# Side-chain substitutions in a minibinder against an Enterococcus DUF1642 domain-containing protein

The target was a DUF1642 domain-containing protein from Enterococcus, and the sequence shown may be only one domain of it.

Target sequence: MAKNELIEKWESKEGVPSYEISSFPVNPSLKGMYIAGYGVARKEILNDLKQLDEPKKVIFSHEEKFVADWLDGLKGRISDKKLSSGAAFMVFVGQQLECLYYNEYTLITDDVEGWLLHPENKVKLLNAIDNGYEV

Starting binder sequence: SELERLMERLRAAGNDRLQQFIMRQIEKFKRQNGGKITEEEVELLELQLEIAMERIEKREEERRRQ

This is the structural model for those sequences.
Amino acid sequence: MAKNELIEKWESKEGVPSYEISSFPVNPSLKGMYIAGYGVARKEILNDLKQLDEPKKVIFSHEEKFVADWLDGLKGRISDKKLSSGAAFMVFVGQQLECLYYNEYTLITDDVEGWLLHPENKVKLLNAIDNGYEV
Amino acid sequence: SELERLMERLRAAGNDRLQQFIMRQIEKFKRQNGGKITEEEVELLELQLEIAMERIEKREEERRRQ
């Protein structure tokens, strides 16, 4: 499904919850919470879809090249294992960031680990994996 | 099985922190899969073990130089 078709789907009110109060089997606050939750999710999905038009590749500075090098190495090793490269890449890095957050054992090189102590860089790393990166 | 071979390699490594790390990852994957672990997840664990062993060897080498 193309991006524009996905935007049209979620902009459409077809299938949007519209329960009548008298037809909802639980108290009205639960129905209200369900409708509000769907609306928030729909709005967030639409915002994310519209943001896909922007260039999203992460640009690492020359001083950050060691991060790109680490990612390149990891991608290569994942490819050599014939893993589903996108999913395996994200799972691996996500697990490492979780371990780093809780001061647990990590598989991250010492220089990249130091760089990741800054919260902005954790987000930058995840964006790089999701969207791609350049130096 | 591939998991059994992974566990043999893990025990042979003799590193309690690494064993706890890998076992924790196995439990997380099993929670996601209703008590099972996929072949792809085992391959990911094998990669993690390889990287961990390389890191351990590098740190031992650095200790010997100091």
């Amino acid at each position: 499904m193309a991006k524009n078709e996905l935007i049209e789907k979620w902009e459409s009110k077809e299938g949007v919850p519209s329960y009548e109060i008298s037809s909802f089997p639980v108290n009205p606050s639960l129905k209200g919470m369900y409708i509000a939750g769907y609306g928030v999710a729909r709005k967030e999905i639409l915002n994310d879809l519209k943001q896909l038009d922007e260039p999203k590749k992460v640009i690492f500075s020359h001083e950050e090249k060691f991060v790109a090098d680490w990612l390149d190495g990891l991608k290569g090793r994942i490819s050599d294992k014939k893993l589903s490269s996108g999913a395996a890449f994200m799972v691996f890095v996500g697990q490492q960031l979780e371990c780093l957050y809780y001061n647990e054992y990590t598989l991250i090189t010492d220089d990249v680990e130091g760089w990741l102590l800054h919260p902005e860089n954790k987000v930058k790393l995840l964006n790089a994996i999701d969207n791609g990166y350049e130096v | 099985s591939e998991l059994e071979r992974l566990m043999e390699r893990l025990r042979a490594a003799g590193n309690d922190r690494l064993q706890q790390f890998i076992m924790r990852q196995i439990e997380k994957f099993k929670r996601q899969n209703g008590g099972k672990i996929t072949e792809e997840e085992v391959e990911l664990l094998e990669l993690q073990l390889e990287i961990a062993m390389e890191r351990i060897e590098k740190r031992e080498e650095e200790r010997r130089r100091q």

All structures and binding effects described here were computed; none was measured.

## Gln48 to Glu with Arg55 to Lys

In comparison to the starting design, the candidate carrying Gln48 to Glu and Arg55 to Lys showed a predicted gain in affinity for the target. Both residues sit on the binder's third helix. Glu48 kept its contacts with target Phe92 and Leu107 but lost a hydrogen bond to Gln95. Lys55 kept hydrogen bonds to the backbone of Thr106 and Ile108, while Arg55's salt bridges with Asp110 and Glu113 disappeared. The contacts, mostly losses, do not explain the gain, and the two effects cannot be separated. Both substitutions were carried into the baseline.

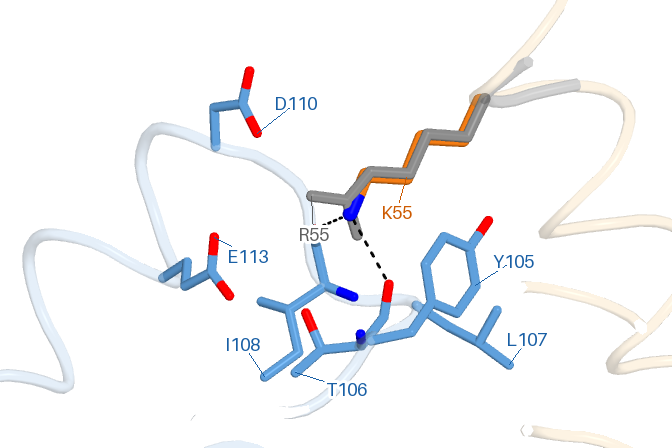
Close-up of Arg55 to Lys, with the old side chain in gray, the new one in orange and target residues, including Thr106, Ile108 and Asp110, in blue. In every panel, a dashed line is a polar contact in that particular model; only those that persist from model to model count as bonds in the text.

## Phe29 to Leu with Lys55 to Leu

With Phe29 to Leu and Lys55 to Leu on the binder, predicted binding was far down against the baseline. Phe29, on the second helix, had lain against target Val91, and Lys55 had hydrogen-bonded to the Thr106 and Ile108 backbone. The model could not place this candidate reliably, so no new contacts can be read. Leucine at 55 can neither carry charge nor form side-chain hydrogen bonds, which may have contributed, but the smaller side chain at 29 may have done so too. The baseline stood.

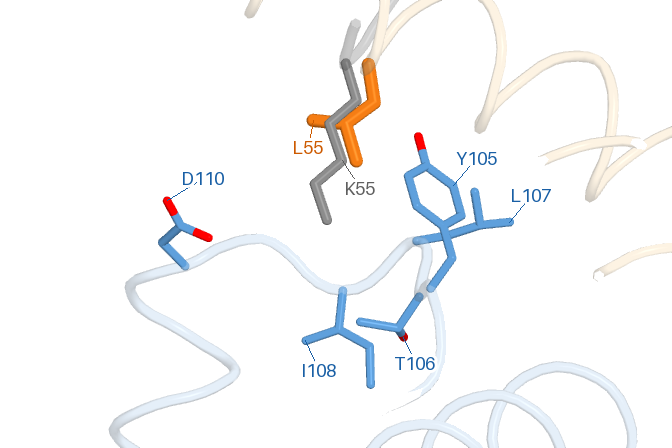
Close-up of Lys55 to Leu, with target residues Tyr105, Thr106, Leu107, Ile108 and Asp110.

## Arg17 to Asp with Leu47 to Asn

Arg17 to Asp and Leu47 to Asn, applied together to this binder, yielded a much looser binder of the target, as modelled. Arg17, on the second helix, had rested on target Tyr105. Leu47, on the third, had covered Arg77, Ile78 and Lys81. Again no dependable placement emerged. One plausible reason is that polar asparagine replaced a hydrophobic side chain beside Ile78, although the charge reversal at 17 was not tested apart from it. Neither substitution was kept.

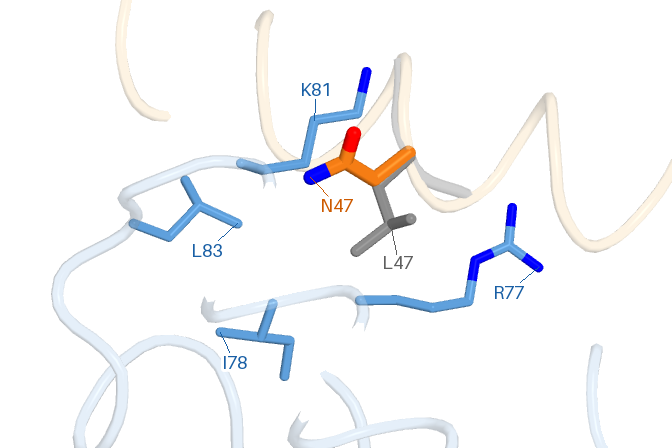
Close-up of Leu47 to Asn, the variant laid onto the earlier design's pose, with target residues Arg77, Ile78, Lys81 and Leu83.

## Phe21 to Arg with Lys55 to Arg

Predicted binding to the target after Phe21 to Arg and Lys55 to Arg was, tentatively, greatly reduced. Phe21 had occupied the middle of the second helix's contact surface, touching target Cys99, Tyr105 and Leu107. The candidate could not be positioned with confidence. Arginine at 55 had already been accommodated in the starting design, so the charge introduced at 21, among largely nonpolar neighbors, is the likelier cause, though this remains an inference from a paired change. The baseline was retained.

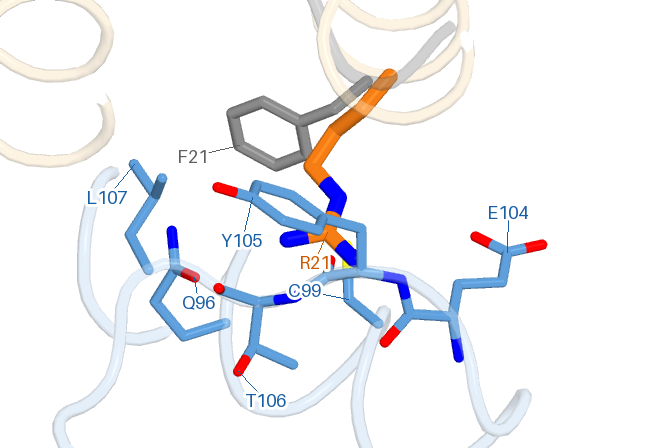
Close-up of Phe21 to Arg, the variant laid onto the earlier design's pose, with target residues including Cys99, Tyr105 and Leu107.

## Phe21 to Tyr

Were Phe21 to Tyr adopted, the target was predicted to be held more tightly. Tyr21 preserved the contacts with Cys99, Tyr105 and Leu107 and added hydrogen bonds to target Gln95 and Gln96. Binder Leu18 also came to rest on Tyr105. The gain probably reflects tyrosine's hydroxyl, which offers polar contact without giving up the aromatic ring. With only one residue changed, the predicted effect belongs to this substitution, and Tyr21 joined the baseline.

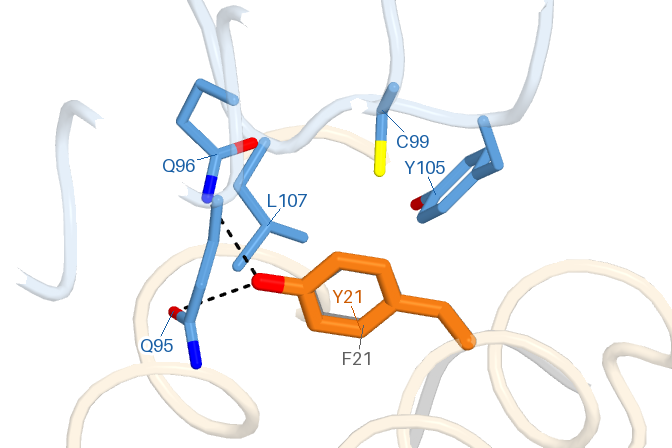
Close-up of Phe21 to Tyr, with target residues Gln95, Gln96, Cys99, Tyr105 and Leu107.

## Arg17 to Lys with Glu43 to Thr

In comparison to the baseline, the candidate carrying Arg17 to Lys and Glu43 to Thr showed a further predicted gain in affinity for the target. Lys17 still lay against target Tyr105, as Arg17 had. On the third helix, Glu43 had touched Leu83, whereas Thr43 touched both Leu83 and Lys81. Threonine's small, partly nonpolar side chain may suit this spot better than a charged one, but the pair was tested only together. Both substitutions entered the baseline.

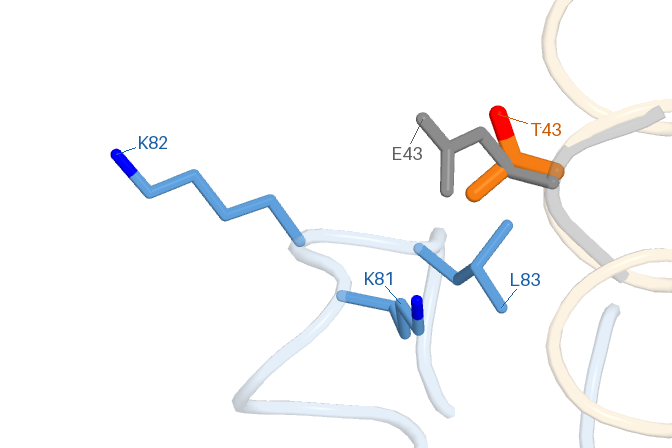
Close-up of Glu43 to Thr, with target residues Lys81, Lys82 and Leu83.

## Thr43 to Ser with Glu48 to Gln

With Thr43 to Ser and Glu48 to Gln on the binder, predicted binding was far down against the baseline. Ser43 kept only a marginal contact with target Leu83 and lost Lys81, in keeping with its missing methyl group. Gln48 retained Phe92 and Leu107 and regained a hydrogen bond to Gln95, but Tyr21 lost its own bond to that residue. The extra hydrogen bond may therefore have been an exchange rather than an addition. Neither substitution was carried forward.

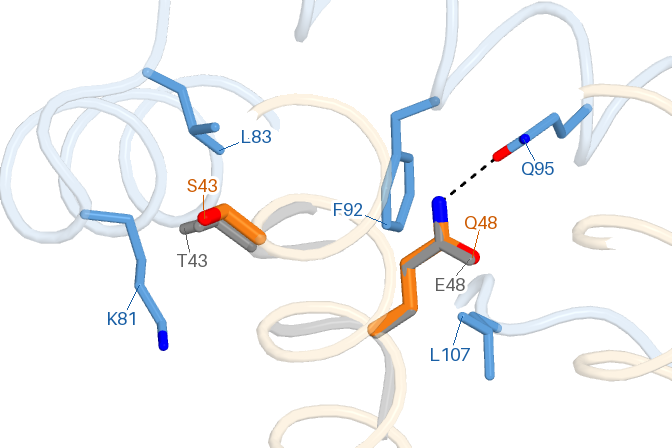
Close-up of Glu48 to Gln and Thr43 to Ser, with target residues Lys81, Leu83, Phe92, Gln95 and Leu107.

## Lys28 to Arg with Glu48 to Gln

Lys28 to Arg and Glu48 to Gln, applied to this binder, yielded a much looser binder of the target by prediction. Arg28, on the second helix, preserved the salt bridge with target Glu98, as expected of another basic residue. Gln48 again bonded to Gln95 while Tyr21 again lost its bond there. That exchange may account for part of the decline, but the contacts do not explain its size. The baseline was unchanged.

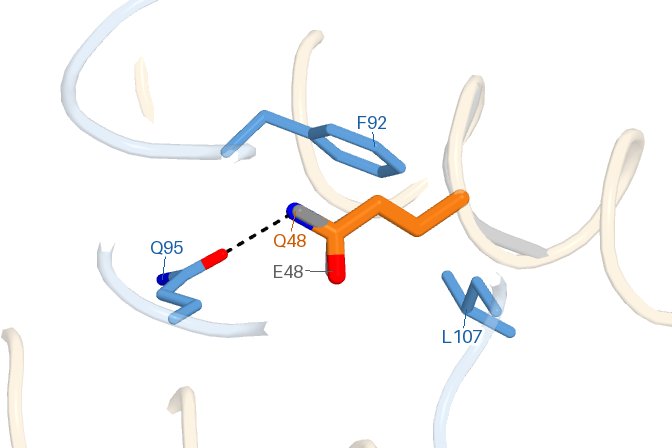
Close-up of Glu48 to Gln, with target residues Phe92, Gln95 and Leu107.

## Tyr21 to Phe with Leu47 to Ile

Predicted binding to the target after Tyr21 to Phe and Leu47 to Ile was, tentatively, greatly reduced. Phe21 kept its nonpolar contacts but lost the hydrogen bonds to Gln95 and Gln96. Ile47 still touched Arg77, Ile78 and Lys81. Elsewhere, Glu40 lost its hydrogen bonds to Ser84, and Glu50 lost its salt bridge with Arg77. The missing hydroxyl offers a likely partial reason; the share due to isoleucine cannot be determined from this pair. Neither substitution was kept.

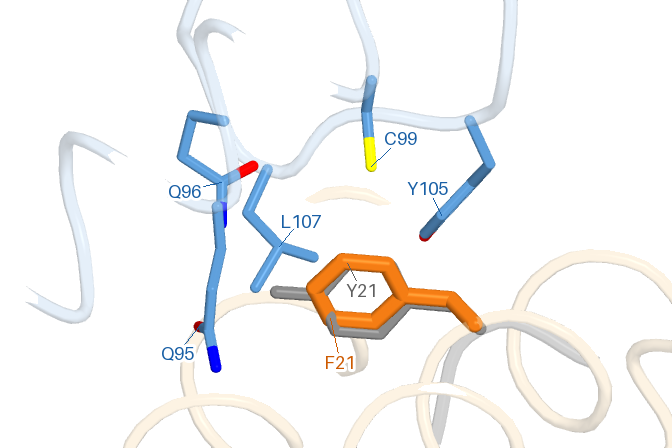
Close-up of Tyr21 to Phe in the candidate also carrying Leu47 to Ile, with target residues including Gln95, Gln96 and Tyr105.

## Tyr21 to Phe

Were Tyr21 to Phe adopted alone, the target was predicted to be held more weakly. Phe21 retained Cys99 and Leu107 but lost contact with Tyr105 as well as both glutamine hydrogen bonds. This mirrored the earlier gain from the opposite substitution and supports the inference that the hydroxyl mattered. Tyr21 remained in the baseline.

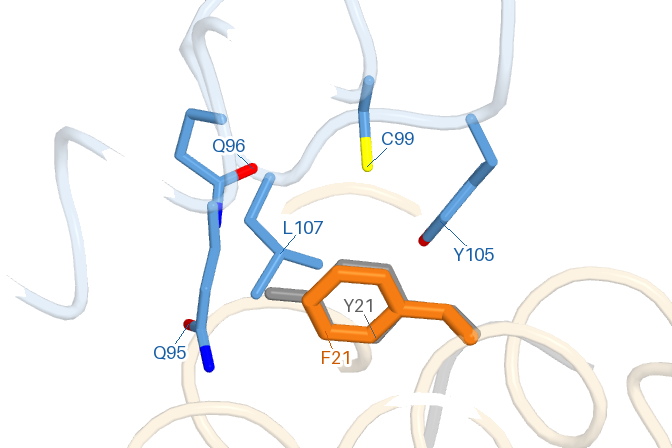
Close-up of Tyr21 to Phe as a single substitution, with target residues Gln95, Gln96, Cys99, Tyr105 and Leu107.

## Lys28 to Asn with Glu54 to Asp

In comparison to the baseline, the candidate carrying Lys28 to Asn and Glu54 to Asp showed a predicted loss of affinity for the target. Uncharged Asn28 made no lasting contact, so the salt bridge with target Glu98 was gone. On the third helix, Asp54 kept the salt bridge with Arg77. The lost charge pair at 28 is the more visible explanation, although the shorter acid at 54 cannot be cleared. The baseline stood.

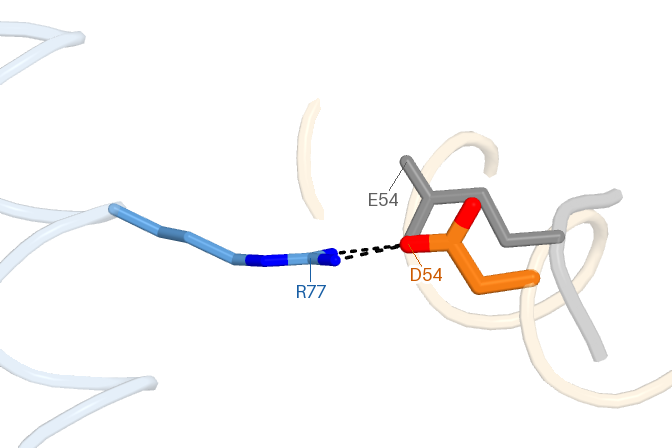
Close-up of Glu54 to Asp, with target residue Arg77.

## Leu47 to Phe with Glu54 to Gln

With Leu47 to Phe and Glu54 to Gln on the binder, predicted binding was far down against the baseline. Phe47 reached target Leu74 and Phe92 while keeping Arg77 and Ile78, but it lost Lys81. Gln54 replaced a salt bridge to Arg77 with a hydrogen bond, and Glu40 lost its contact with Leu83. The larger ring may have disturbed its surroundings, and the lost charge at 54 may also have cost binding. Neither substitution was retained.

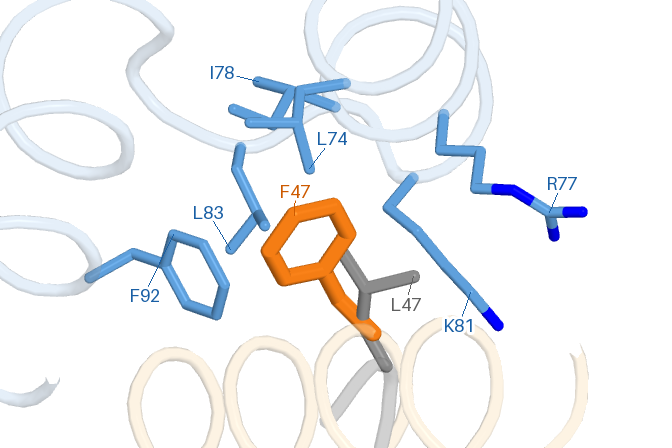
Close-up of Leu47 to Phe, with target residues including Leu74, Arg77, Ile78, Lys81 and Phe92.

## Gln25 to Arg

Gln25 to Arg, applied to this binder, yielded a looser binder of the target in the model. Arg25, on the second helix, still touched and hydrogen-bonded to target Gln95. Lys28 gained a bond to the same residue, but Tyr21 lost its own, and Phe29 no longer met Val91. The larger, charged side chain may have unsettled these neighbors. Gln25 was kept.

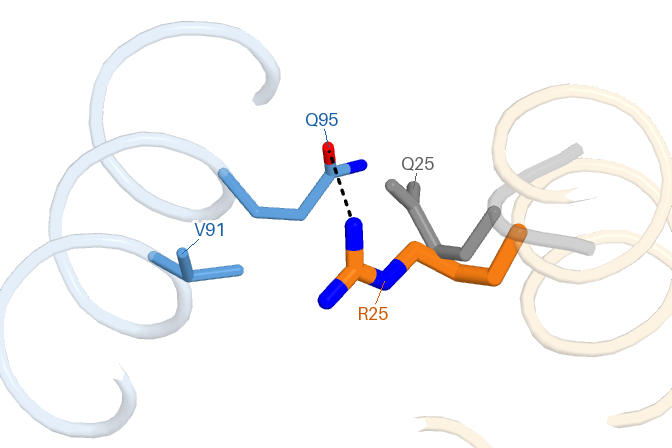
Close-up of Gln25 to Arg, with target residues Val91 and Gln95.

## Glu48 to Asp with Ile51 to Glu

Predicted binding to the target after Glu48 to Asp and Ile51 to Glu was, tentatively, greatly reduced. Glu48 had touched Phe92 and Leu107, and Ile51, one turn along the third helix, had also lain against Phe92. No trustworthy placement was obtained. A charged side chain in place of isoleucine beside an aromatic residue is a likely cause, but the shorter acid at 48 was not isolated. The baseline was unchanged.

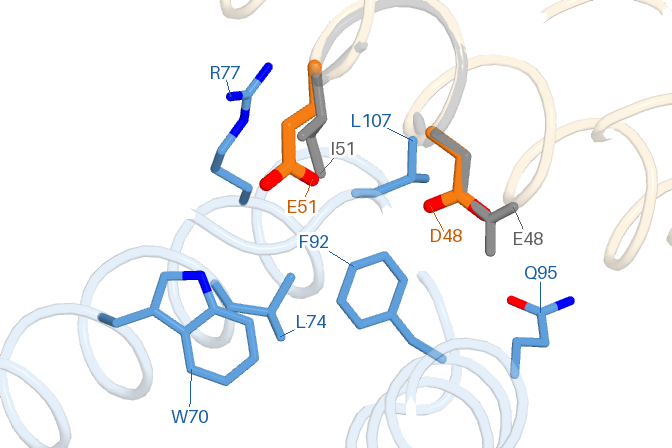
Close-up of Glu48 to Asp and Ile51 to Glu, the variant laid onto the earlier design's pose, with target residues including Leu74, Phe92 and Leu107.

## Glu48 to Gln

Were Glu48 to Gln adopted alone, the target was predicted to be held more weakly. The binder shifted on the target. Gln48 gave up Phe92 and Leu107 for Cys99, with hydrogen bonds to Gln96 and the backbone of Tyr105. Tyr21 lost both glutamine bonds and gained one to Glu98, while Lys17 left Tyr105. The new bonds evidently did not compensate in the prediction, perhaps because Tyr21's established ones were lost. Glu48 was retained.

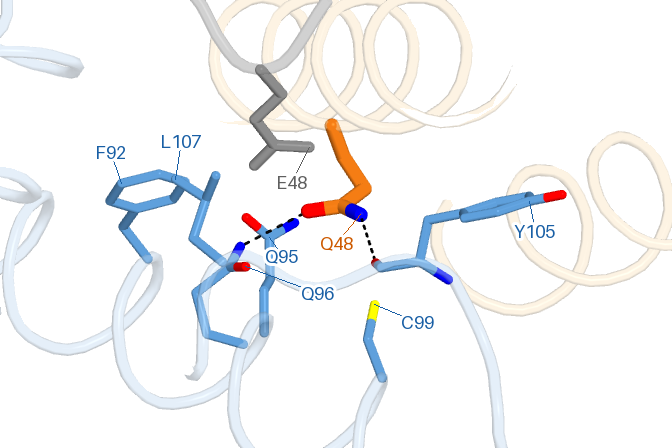
Close-up of Glu48 to Gln as a single substitution, with target residues including Phe92, Gln95, Gln96 and Tyr105.

## Glu41 to Gln

In comparison to the baseline, the candidate carrying Glu41 to Gln showed essentially no predicted change in affinity for the target. Neither side chain, on the third helix, held a steady contact with the target, which plausibly explains why removing the charge mattered little. The substitution was not carried forward.

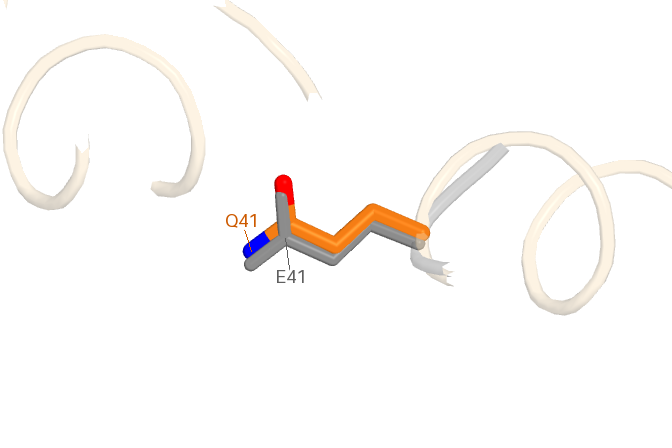
Close-up of Glu41 to Gln, with no target residue close enough to be drawn.

## Arg59 to Met

With Arg59 to Met on the binder, predicted binding was about level with the baseline. Arg59, late in the third helix, had formed a salt bridge with target Asp110; Met59 made no steady contact. The charge pair therefore appears to have contributed little to the computed affinity. Arg59 was kept.

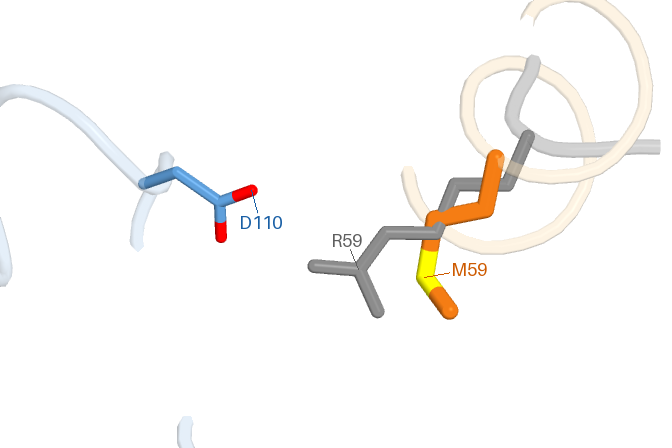
Close-up of Arg59 to Met, with target residue Asp110.

## The final design

The best candidate overall was the one that introduced Lys17 and Thr43, which also carried Tyr21, Glu48 and Lys55. Its predicted binding was far better than that of the starting design, and its modelled interface was confident.

Final binder sequence: SELERLMERLRAAGNDKLQQYIMRQIEKFKRQNGGKITEEEVTLLELELEIAMEKIEKREEERRRQ

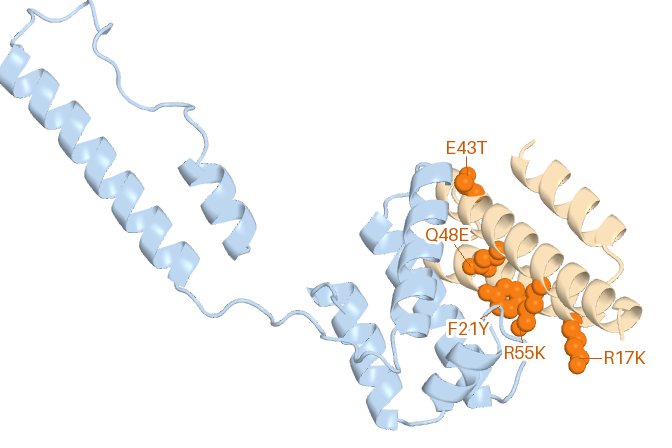
The whole final complex, with the target in pale blue, the binder in pale orange and the side chains that differ from the start as orange spheres.

## What this target wants from a binder

The predictions favor a two-helix surface with a nonpolar core and charges matched around it. Position 21 gave the clearest lesson: tyrosine outperformed phenylalanine in both directions of exchange, pairing aromatic contact near Cys99 and Leu107 with hydrogen bonds to Gln95 and Gln96. Arginine there is best avoided, though it was tested only in a pair. At 48, glutamate was favored over glutamine, even though glutamine formed more hydrogen bonds. A new bond is worth little if it displaces existing ones.

Hydrophobic side chains suit positions 29, 44, 47 and 51, which meet Val91, Ile78, Phe92 and their neighbors. At 47, leucine is the safest choice, since asparagine, phenylalanine and isoleucine all appeared in weaker pairs. Polar or charged replacements at 47 and 51 look risky, with the same caveat. Threonine at 43 is favored provisionally over glutamate and serine.

Charge should complement the target. Acidic residues at 50 and 54 face Arg77, with Lys81 also within reach of 50, and a basic residue at 28 faces Glu98. Lysine at 17 and 55 accompanied gains, but neither was isolated; aspartate at 17 and leucine at 55 appeared only in much weaker pairs. Glutamine at 25 was preferred to arginine. Glu40, which bonds to Ser84, was never varied. Positions 41 and 59 tolerated the changes tried and offer the most freedom, a reminder that a visible salt bridge need not add much predicted affinity.